# A nanobody against the helix and strands of SG0387

The starting design was a 125-residue nanobody set against a helix and the neighbouring strands of SG0387, a UPF0213 protein from Sodalis glossinidius. All structures and binding effects described here were computed, not measured.

Target sequence: MCSSLWHLYLIRTASGMLYTGITTDVQRRLDQHQRGGGAKSLRGKGPLTLVFQSPAGDRSRVLRWEYRVKQLSRAQKEHFVALQEQALPHFGLEHSALAAGKSAPAR

Starting nanobody: DVQLVESGGGLVQPGGSLRLSCAASGFTINTYTMGWFRQAPGKEREFIGAILAGSDFAYYADSEQGRFTISRDNSKNTLYLQMNSLRPEDTAVYYCAKRKTPYGNVIVIENYDYWGQGTLVTVSS

In silico complex, binder last:
């Protein structure tokens, strides 16, 4: 049985706003958002662009990452878009010793 | 055809200011992350800063804190670099560049597919 690997991602809306999400399959989730079947806050906000993604590990870890990132200012989220995974240590979200996440239910 | 043309370089004394322009054609400047780089004599091309696609946000190299400002004028399809408090070590050829994808790590030079010819800035007394 394979462990699920969770990702944290950011989407930019047509108006330039940033949305933070988590998933085990970034492309599938982006497709859902594009079709209007994902988050309510993204409906009608297209076109949507995936501007950041990073593996985070198991579900427990990615939930902690999501919580931290959602508390950040707009400027701090733009930092992730600018530097991608290189930004993670600046906010205490490190890949060091990151392994494939432990088995967890798909979200 | 995508084309980038820098202008505004020249000789300036230490402590002076200079504004560089980068006129873009063949694409809409707001739809791509745009970067400024420079290359001093005998050195590799180094990242100065970038302004993100679809955003007013600009990220700057740590060494340029507060002295440089990147902006764009979408009506003129032109990118700018305002440089203040110039020092002799700022002497370089300055390049603007367009990223090949809408997003990605802005400091990775391999992710820029079109470059201007460069404009020389000389800071000397």
């Amino acid at each position: 049985m394979c462990s699920s690997l969770w990702h944290l991602y950011l989407i930019r809306t047509a108006s330039g706003m940033l949305y933070t999400g988590i998933t085990t399959d970034v492309q599938r989730r982006l497709d859902q958002h594009q079709r209007g079947g994902g988050a309510k806050s993204l409906r009608g906000k297209g076109p949507l662009t995936l501007v950041f993604q990073s593996p985070a590990g198991d579900r427990s870890r990615v939930l902690r990452w999501e919580y931290r990132v959602k508390q950040l200012s707009r400027a701090q989220k733009e930092h992730f878009v600018a530097l991608q995974e290189q930004a993670l240590p600046h906010f205490g979200l490190e890949h060091s010793a990151l392994a494939a996440g432990k088995s967890a239910p798909a979200r | 055809d995508v084309q980038l043309v820098e202008s505004g370089g020249g000789l300036v004394q230490p402590g002076g200011s200079l504004r560089l322009s980068c006129a873009a054609s063949g694409f809409t400047i707001n739809t791509y992350t745009m970067g400024w780089f420079r290359q001093a004599p005998g050195k590799e091309r180094e990242f100065i800063g970038a302004i993100l696609a679809g955003s007013d946000f600009a990220y700057y190299a740590d060494s340029e804190q507060g002295r440089f400002t990147i902006s764009r004028d979408n009506s003129k399809n032109t990118l700018y670099l305002q440089m203040n408090s110039l020092r002799p070590e700022d002497t370089a050829v300055y390049y603007c560049a367009k990223r090949k994808t809408p997003y990605g790590n802005v400091i990775v030079i391999e992710n820029y597919d079109y470059w201007g010819q460069g404009t020389l800035v000389t800071v000397s007394s």

Residues are numbered sequentially along each chain, without an antibody numbering scheme. The binder's CDR2 loop lay along the target helix, with Leu52 against Val81 and Ala82, Phe57 against Glu78 and His79, and Tyr59 over His79, Ala82 and Leu83. Ser55, in the same loop, hydrogen-bonded to target Glu78.

From CDR3, Tyr103 reached the target strand at Thr49, Leu50 and Val51. Binder Asn105 rested on target Leu83 and Gln84 and hydrogen-bonded to Gln86 and the Leu83 backbone. Binder Val106 sat against target Ala82, their backbones joined by a hydrogen bond.

## Contacts with the target strands

The first variant combined L52R with Y103G and was predicted to be severely damaging. No reliable binding arrangement emerged. Arginine put a charge where leucine had covered the nonpolar target residues Val81 and Ala82, while glycine removed the ring that had lain on the strand. Either change could have been responsible.

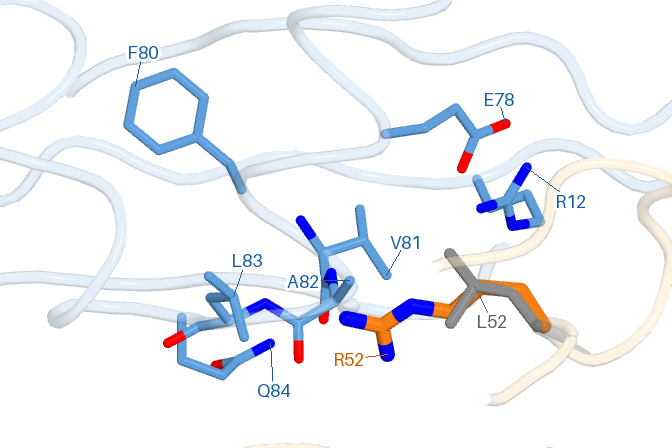
L52R is overlaid on the parent's pose near target Glu78, Val81 and Ala82, with the old side chain gray, the new one orange and target residues blue. Each close-up shows one of several predicted models, with close polar atoms joined by dashes; the text goes by what most predictions agree on, which may be fewer bonds.

On its own, A53E was predicted to be advantageous. Alanine had only grazed target Arg12, whereas glutamate formed a salt bridge with it and a hydrogen bond through its own backbone. Binder Tyr103 also gained contact with target Gln84. Pairing an acid with the nearby positive charge was the likely source of the benefit, and this variant became the parent, the design on which further mutations were made.

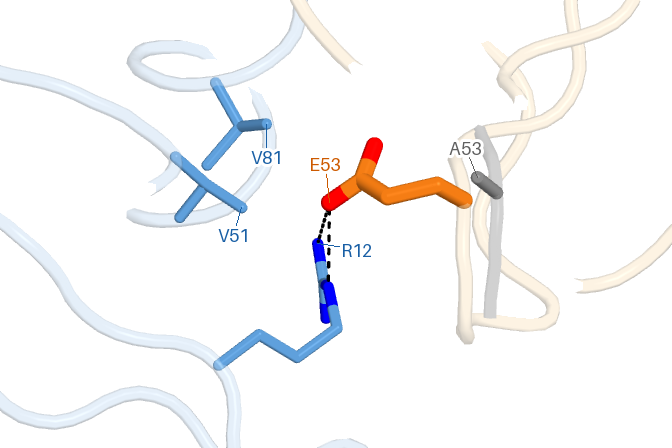
A53E is shown with target Arg12, Val51 and Val81.

The pair Y103F and I107L was predicted to be advantageous. Without the hydroxyl, the ring at binder position 103 stayed on target Leu50 and Val51 but no longer met Gln84. Binder Leu107 settled against target Leu83, which isoleucine had scarcely reached. A better match of nonpolar surfaces may have helped at either site, and both mutations were carried forward.

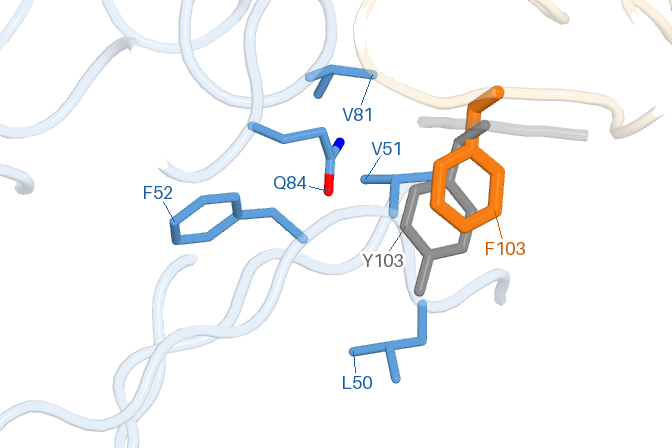
Y103F appears beside target Leu50, Val51, Phe52 and Gln84.

Together, F103L, V106A and L107Q were predicted to be very damaging, and the nanobody could not be placed with confidence. In the parent, these side chains had covered target Leu50 and Val51, Ala82, and Leu83, respectively. Each replacement was smaller or more polar, so the nonpolar face of CDR3 was probably eroded in several places at once.

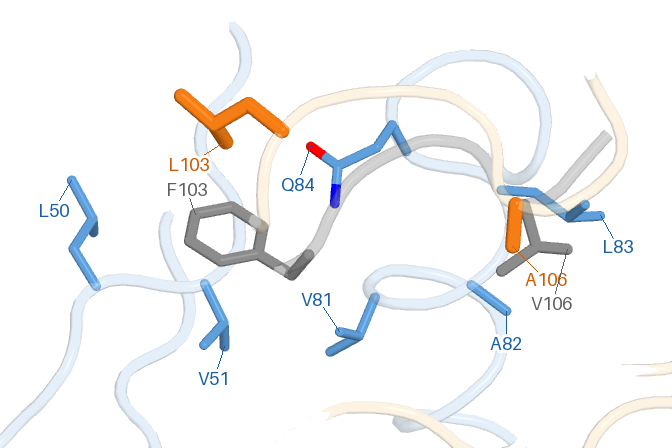
F103L and V106A are superimposed on the parent's pose near target Leu50, Val51 and Ala82.

## The helix face and its margins

A variant carrying S55P, D56F and F103N was predicted to be strongly damaging. It gave no dependable complex. Proline lacked the hydroxyl that serine could offer target Glu78, and asparagine was a small, polar substitute for the ring on target Leu50 and Val51. Binder Asp56 had made no steady contact, so the effect of replacing it was harder to judge.

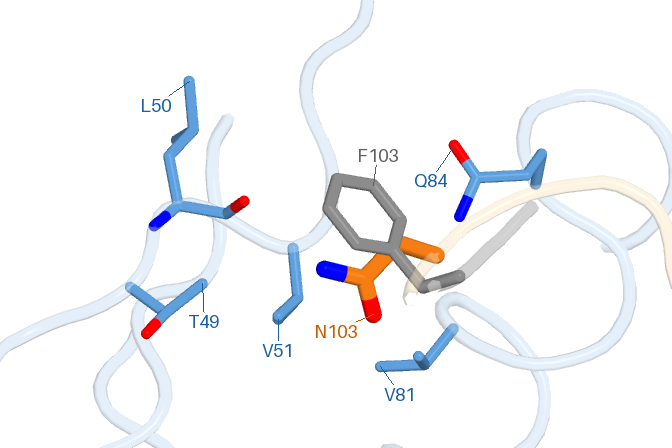
F103N is laid onto the parent's pose beside target Thr49, Leu50 and Val51.

D56W with L107T was predicted to be damaging. Tryptophan reached target Ala75, and CDR3 gained contacts with target Thr49, Val51 and Phe52. However, threonine gave up the contact with target Leu83, binder Phe57 lost target Ala75, and binder Leu52 lost target Glu78. The added contacts apparently did not make up for the disturbed packing along the helix.

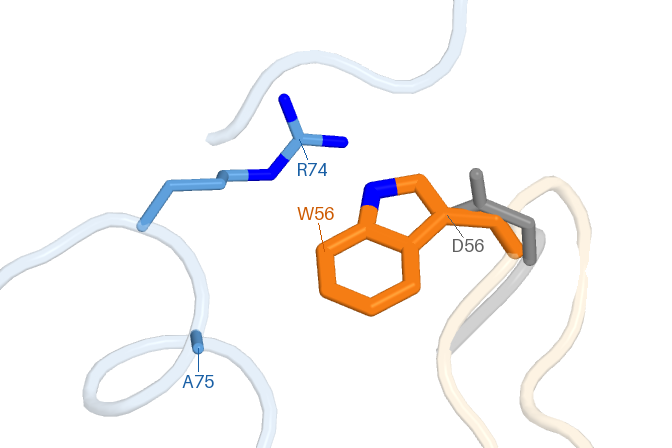
D56W is shown next to target Arg74 and Ala75.

The combination of E53P, S55T and N105P was predicted to be highly damaging, with no well-defined pose. It removed the acid paired with target Arg12, added a branch to the residue bonded to target Glu78, and took away the amide beside target Leu83 and Gln86. The prolines may also have constrained the loops, but these effects could not be separated.

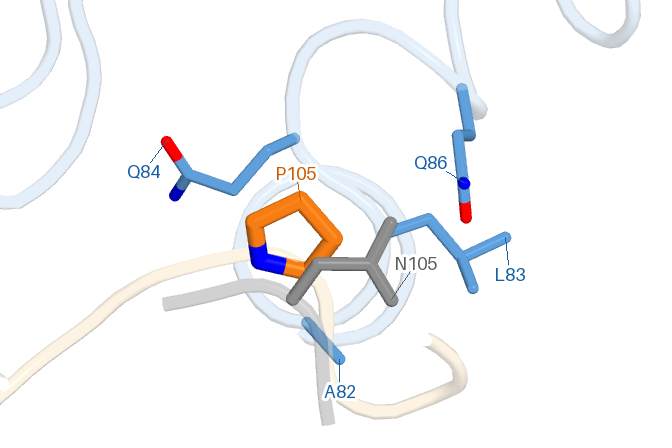
N105P appears with target Ala82, Leu83, Gln84 and Gln86.

When E53D accompanied N105P, the result was predicted to be severely damaging. Aspartate kept the backbone hydrogen bond to target Arg12 but lost the salt bridge and packing, plausibly because it was one methylene shorter than glutamate. Proline lay against target Gln84, Glu85 and Gln86 without asparagine's hydrogen bonds. Binder Phe103 gained target Phe52, while binder Leu107 left target Leu83. With polar contacts lost in both loops, neither mutation could be singled out.

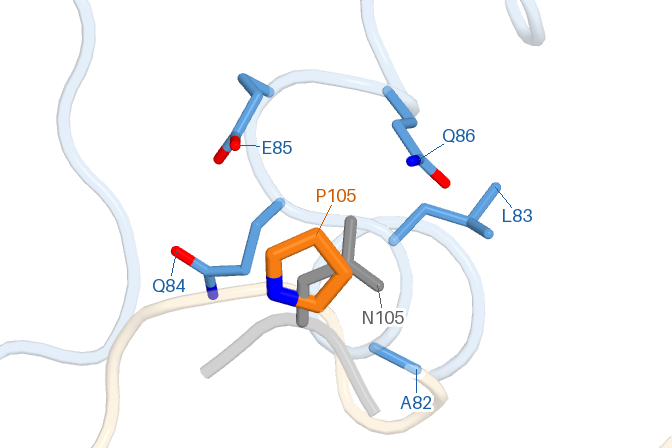
N105P is shown along the target segment from Ala82 to Gln86.

F57R, F103L and V106W were jointly predicted to be very damaging. No convincing placement was found. Arginine replaced the ring that had covered target Ala75, Glu78 and His79 in the parent, and leucine replaced the ring on the strand. Tryptophan may have been too bulky where the binder's backbone approached target Ala82.

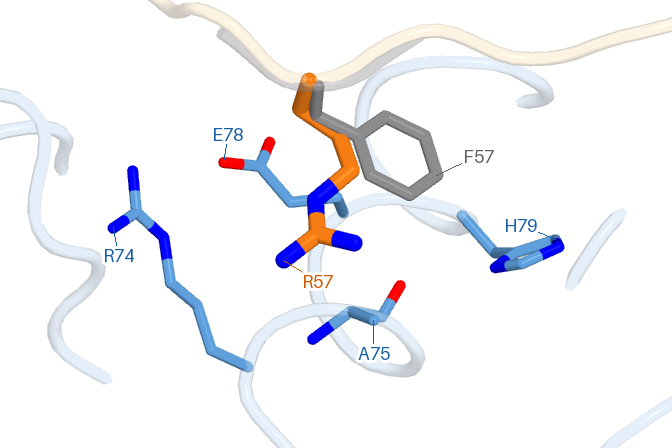
F57R is overlaid on the parent's pose near target Arg74, Ala75, Glu78 and His79.

Pairing G54Y with V106R was predicted to be strongly damaging and left the binding geometry uncertain. Glycine had only brushed target Arg12 and Gly16, and a tyrosine there might have crowded the site or strained the loop. Arginine brought a long, charged side chain to valine's close contact with target Ala82, another possible cause.

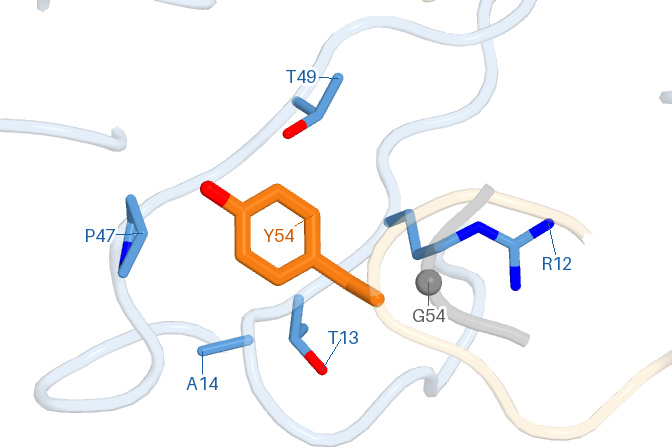
G54Y is drawn with target Arg12, Thr13, Ala14, Pro47 and Thr49.

The single mutation L52E was predicted to be highly damaging, and no trustworthy pose remained. In the parent, leucine had nestled against target Glu78, Val81 and Ala82. A carboxylate there would presumably have had to shed water against nonpolar side chains while lying near another negative charge.

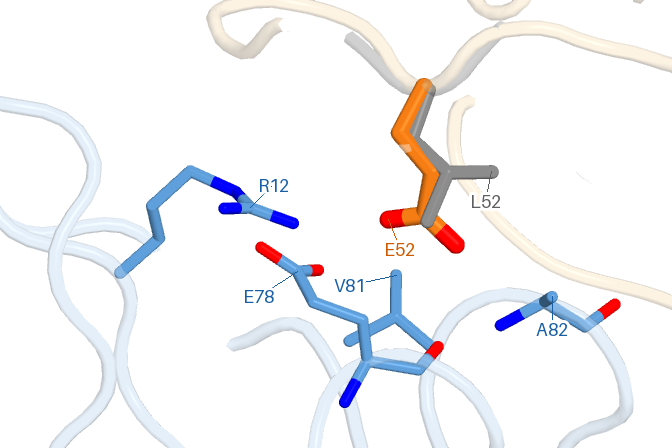
L52E is superimposed on the parent's pose among target Arg12, Glu78, Val81 and Ala82.

F57P, also made alone, was predicted to be severely damaging. Proline made no lasting contact where phenylalanine had spanned target Ala75, Glu78 and His79, and the nanobody adopted a different pose. This suggested that the ring helped to position CDR2 on the helix, although proline's restricted backbone could also have contributed.

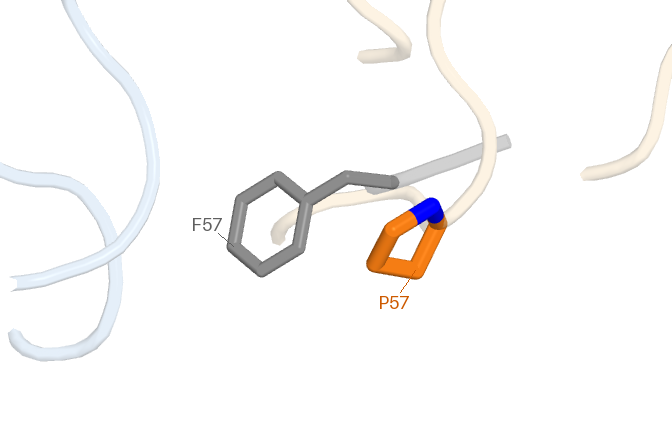
F57P is shown with the parent binder laid onto the variant's pose.

A variant with Y59D and V106T was predicted to be very damaging. Its position on the target could not be established. Aspartate replaced a broad ring over target His79, Ala82 and Leu83 with a short, charged group. Threonine kept valine's shape but brought a hydroxyl toward target Ala82. Both added polarity over a largely nonpolar patch, a likely reason for the loss.

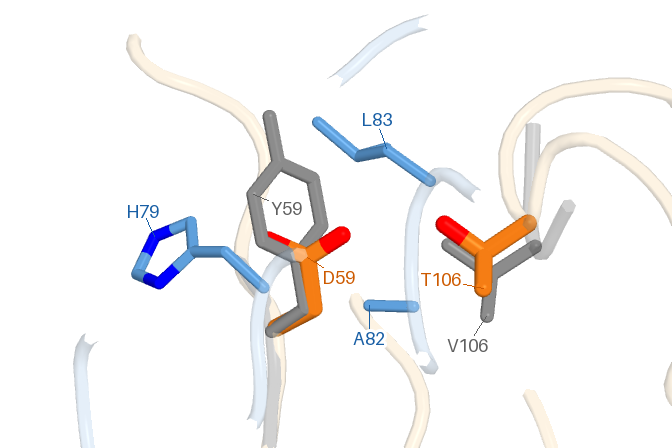
Y59D and V106T are overlaid on the parent's pose by target His79, Ala82 and Leu83.

## CDR3 between strand and helix, with CDR2 alongside

Introduced together, R99K, P102N and N105P were predicted to be advantageous. Binder Pro102 had made no steady contact, but asparagine hydrogen-bonded to the backbone of target Leu50, touched Val51, and used its own backbone to bond to target Gln84. Binder Pro105 exchanged the earlier hydrogen bonds for packing along target Leu83 through Gln86. Binder Phe103 gained target Phe52, binder Leu107 lost target Leu83, and position 99 had no steady contact before or after.

N105P had appeared in strongly disfavored variants, so either its effect depended on context or the accompanying mutations had caused those losses. Here Glu53 was retained, and the bonds from Asn102 may have compensated for those given up. No mutation was isolated, and all three passed into the new parent.

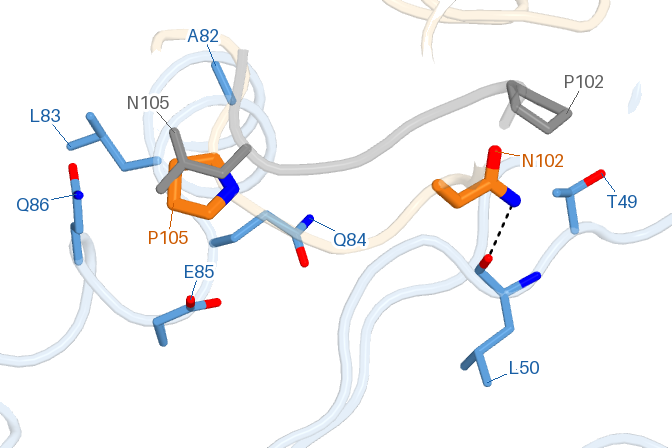
N105P and P102N are shown with target Thr49, Leu50 and Ala82 through Gln86.

F57W with F103I was predicted to be strongly damaging. Tryptophan kept target Glu78 and His79 but traded Ala75 for Ala82, while isoleucine still met target Leu50, Val51 and Phe52. Neighbouring binder Asn102, however, lost its hydrogen bonds and its contact with target Val51, touching Thr49 instead. The altered side-chain shapes may have shifted CDR3 along the strand.

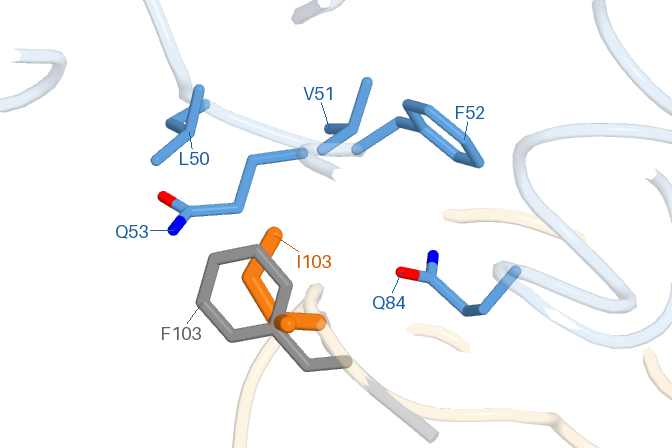
F103I appears beside target Leu50, Val51, Phe52 and Gln84.

L52E, now made in the parent containing Asn102 and Pro105, was predicted to be highly damaging. Once more there was no reliable complex. The remodelled CDR3 evidently could not offset an acid in place of the leucine facing target Glu78, Val81 and Ala82.

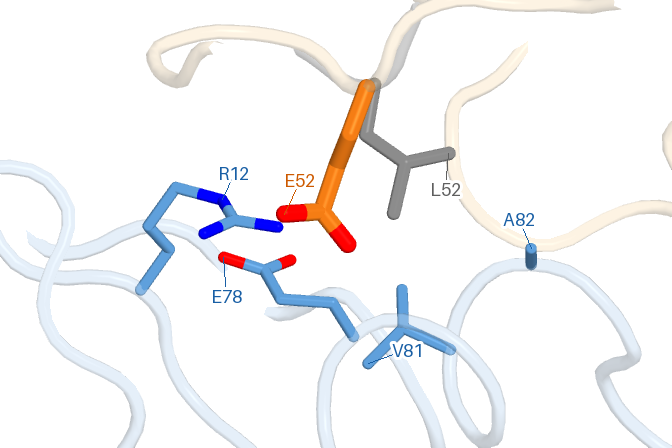
L52E is laid onto this parent's pose near target Arg12, Glu78, Val81 and Ala82.

The set E53T, F57Y and F103L was predicted to be severely damaging. Threonine retained only the backbone hydrogen bond to target Arg12. Tyrosine stayed on target Glu78 and His79 and added a hydrogen bond to the latter, but lost Ala75. Leucine touched the same strand residues as phenylalanine, yet binder Asn102 again exchanged its links with target Leu50, Val51 and Gln84 for contact with Thr49. Losses in both loops probably outweighed the new bond.

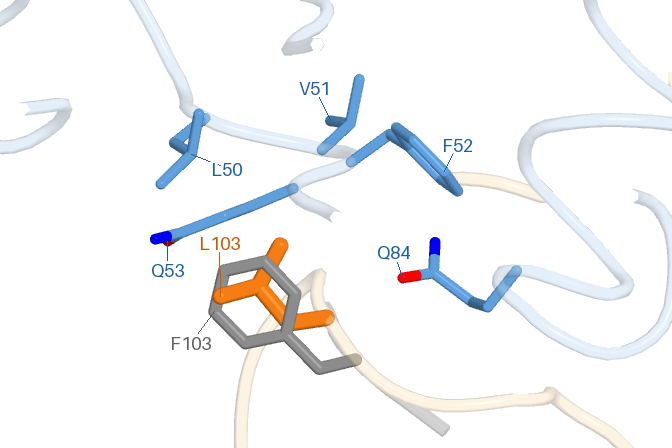
F103L is shown with target Leu50, Val51, Phe52 and Gln84.

Combining L52F and F57R was predicted to be very damaging, and the complex was poorly defined. Phenylalanine kept binder position 52 nonpolar but may have fitted badly against target Val81 and Ala82. Arginine might in principle have paired with target Glu78, but it removed the aromatic surface that had covered that part of the helix.

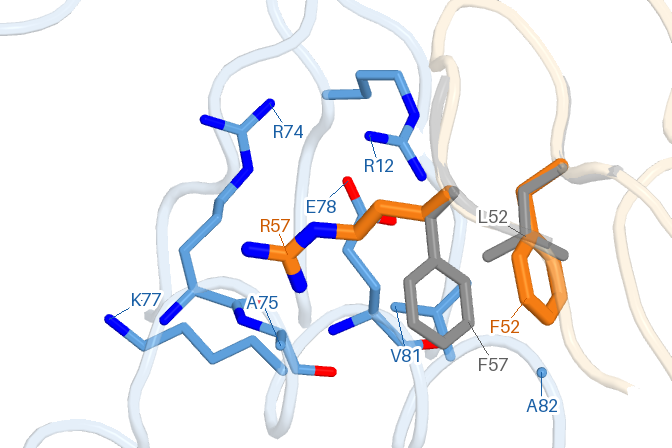
L52F and F57R are superimposed on the parent's pose near target Ala75, Glu78, Val81 and Ala82.

E53T and F103L, with binder Phe57 left in place, were predicted to be strongly damaging. The salt bridge and packing with target Arg12 disappeared, leaving the backbone bond. Leucine kept the strand contacts, while binder Asn102 again gave up target Leu50, Val51 and Gln84 for Thr49. A large loss therefore did not require F57Y. The same Asn102 rearrangement accompanied every aliphatic replacement of Phe103 in this parent, suggesting that the ring helped to hold its neighbour in place.

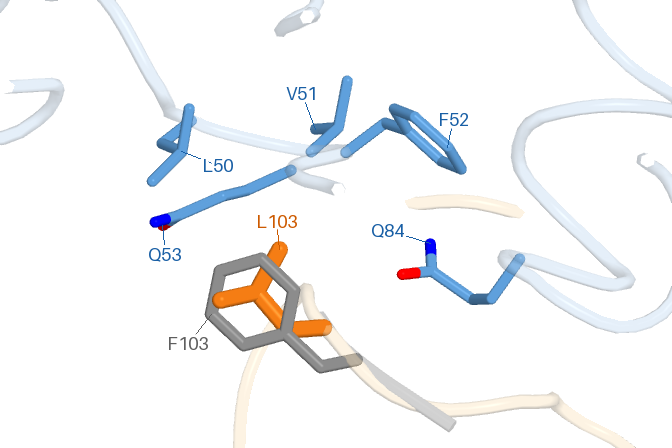
F103L is drawn beside target Leu50 through Gln53 and Gln84.

## The interface as a whole

The best design carried A53E, R99K, P102N, Y103F, N105P and I107L. It was predicted to be far better than the starting nanobody, with a confidently modelled interface.

Final nanobody: DVQLVESGGGLVQPGGSLRLSCAASGFTINTYTMGWFRQAPGKEREFIGAILEGSDFAYYADSEQGRFTISRDNSKNTLYLQMNSLRPEDTAVYYCAKKKTNFGPVLVIENYDYWGQGTLVTVSS

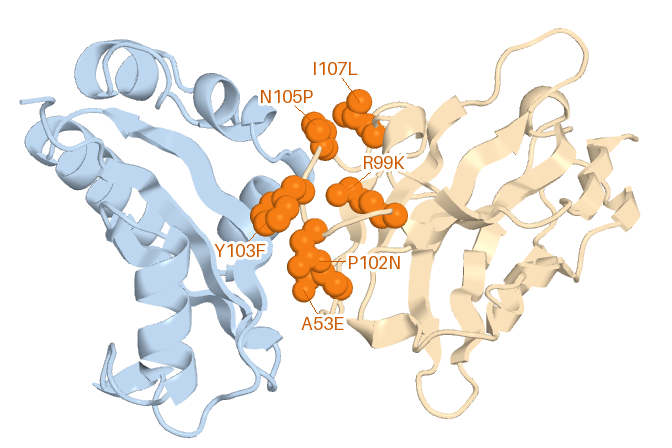
The whole final complex is shown with the target pale blue, the binder pale orange and the side chains that differ from the start as orange spheres.

Along the target helix, the predictions favored a largely nonpolar binder surface: Leu52 over target Val81 and Ala82, aromatic Phe57 and Tyr59 around target His79, and compact Val106 with its backbone bonded to target Ala82. At the edges they favored Glu53, an acid long enough to pair with target Arg12, and retained the small, polar Ser55 beside target Glu78. Single mutations supported the choices at binder positions 52, 53 and 57, while the others rested on combined changes.

Between strand and helix, the preferred binder had Asn102 bonded to the backbone of target Leu50, Phe103 across target Leu50 to Phe52, the Gly104 backbone bonded to target Gln84, and, in that company, Pro105 along target Leu83 to Gln86. The predictions argued against charge at binder position 52 and proline at 57. Less directly, they disfavored shortening or neutralizing Glu53, removing the rings at 57, 59 or 103, changing the size or polarity of Val106, and adding peripheral bulk at the expense of packing on the helix.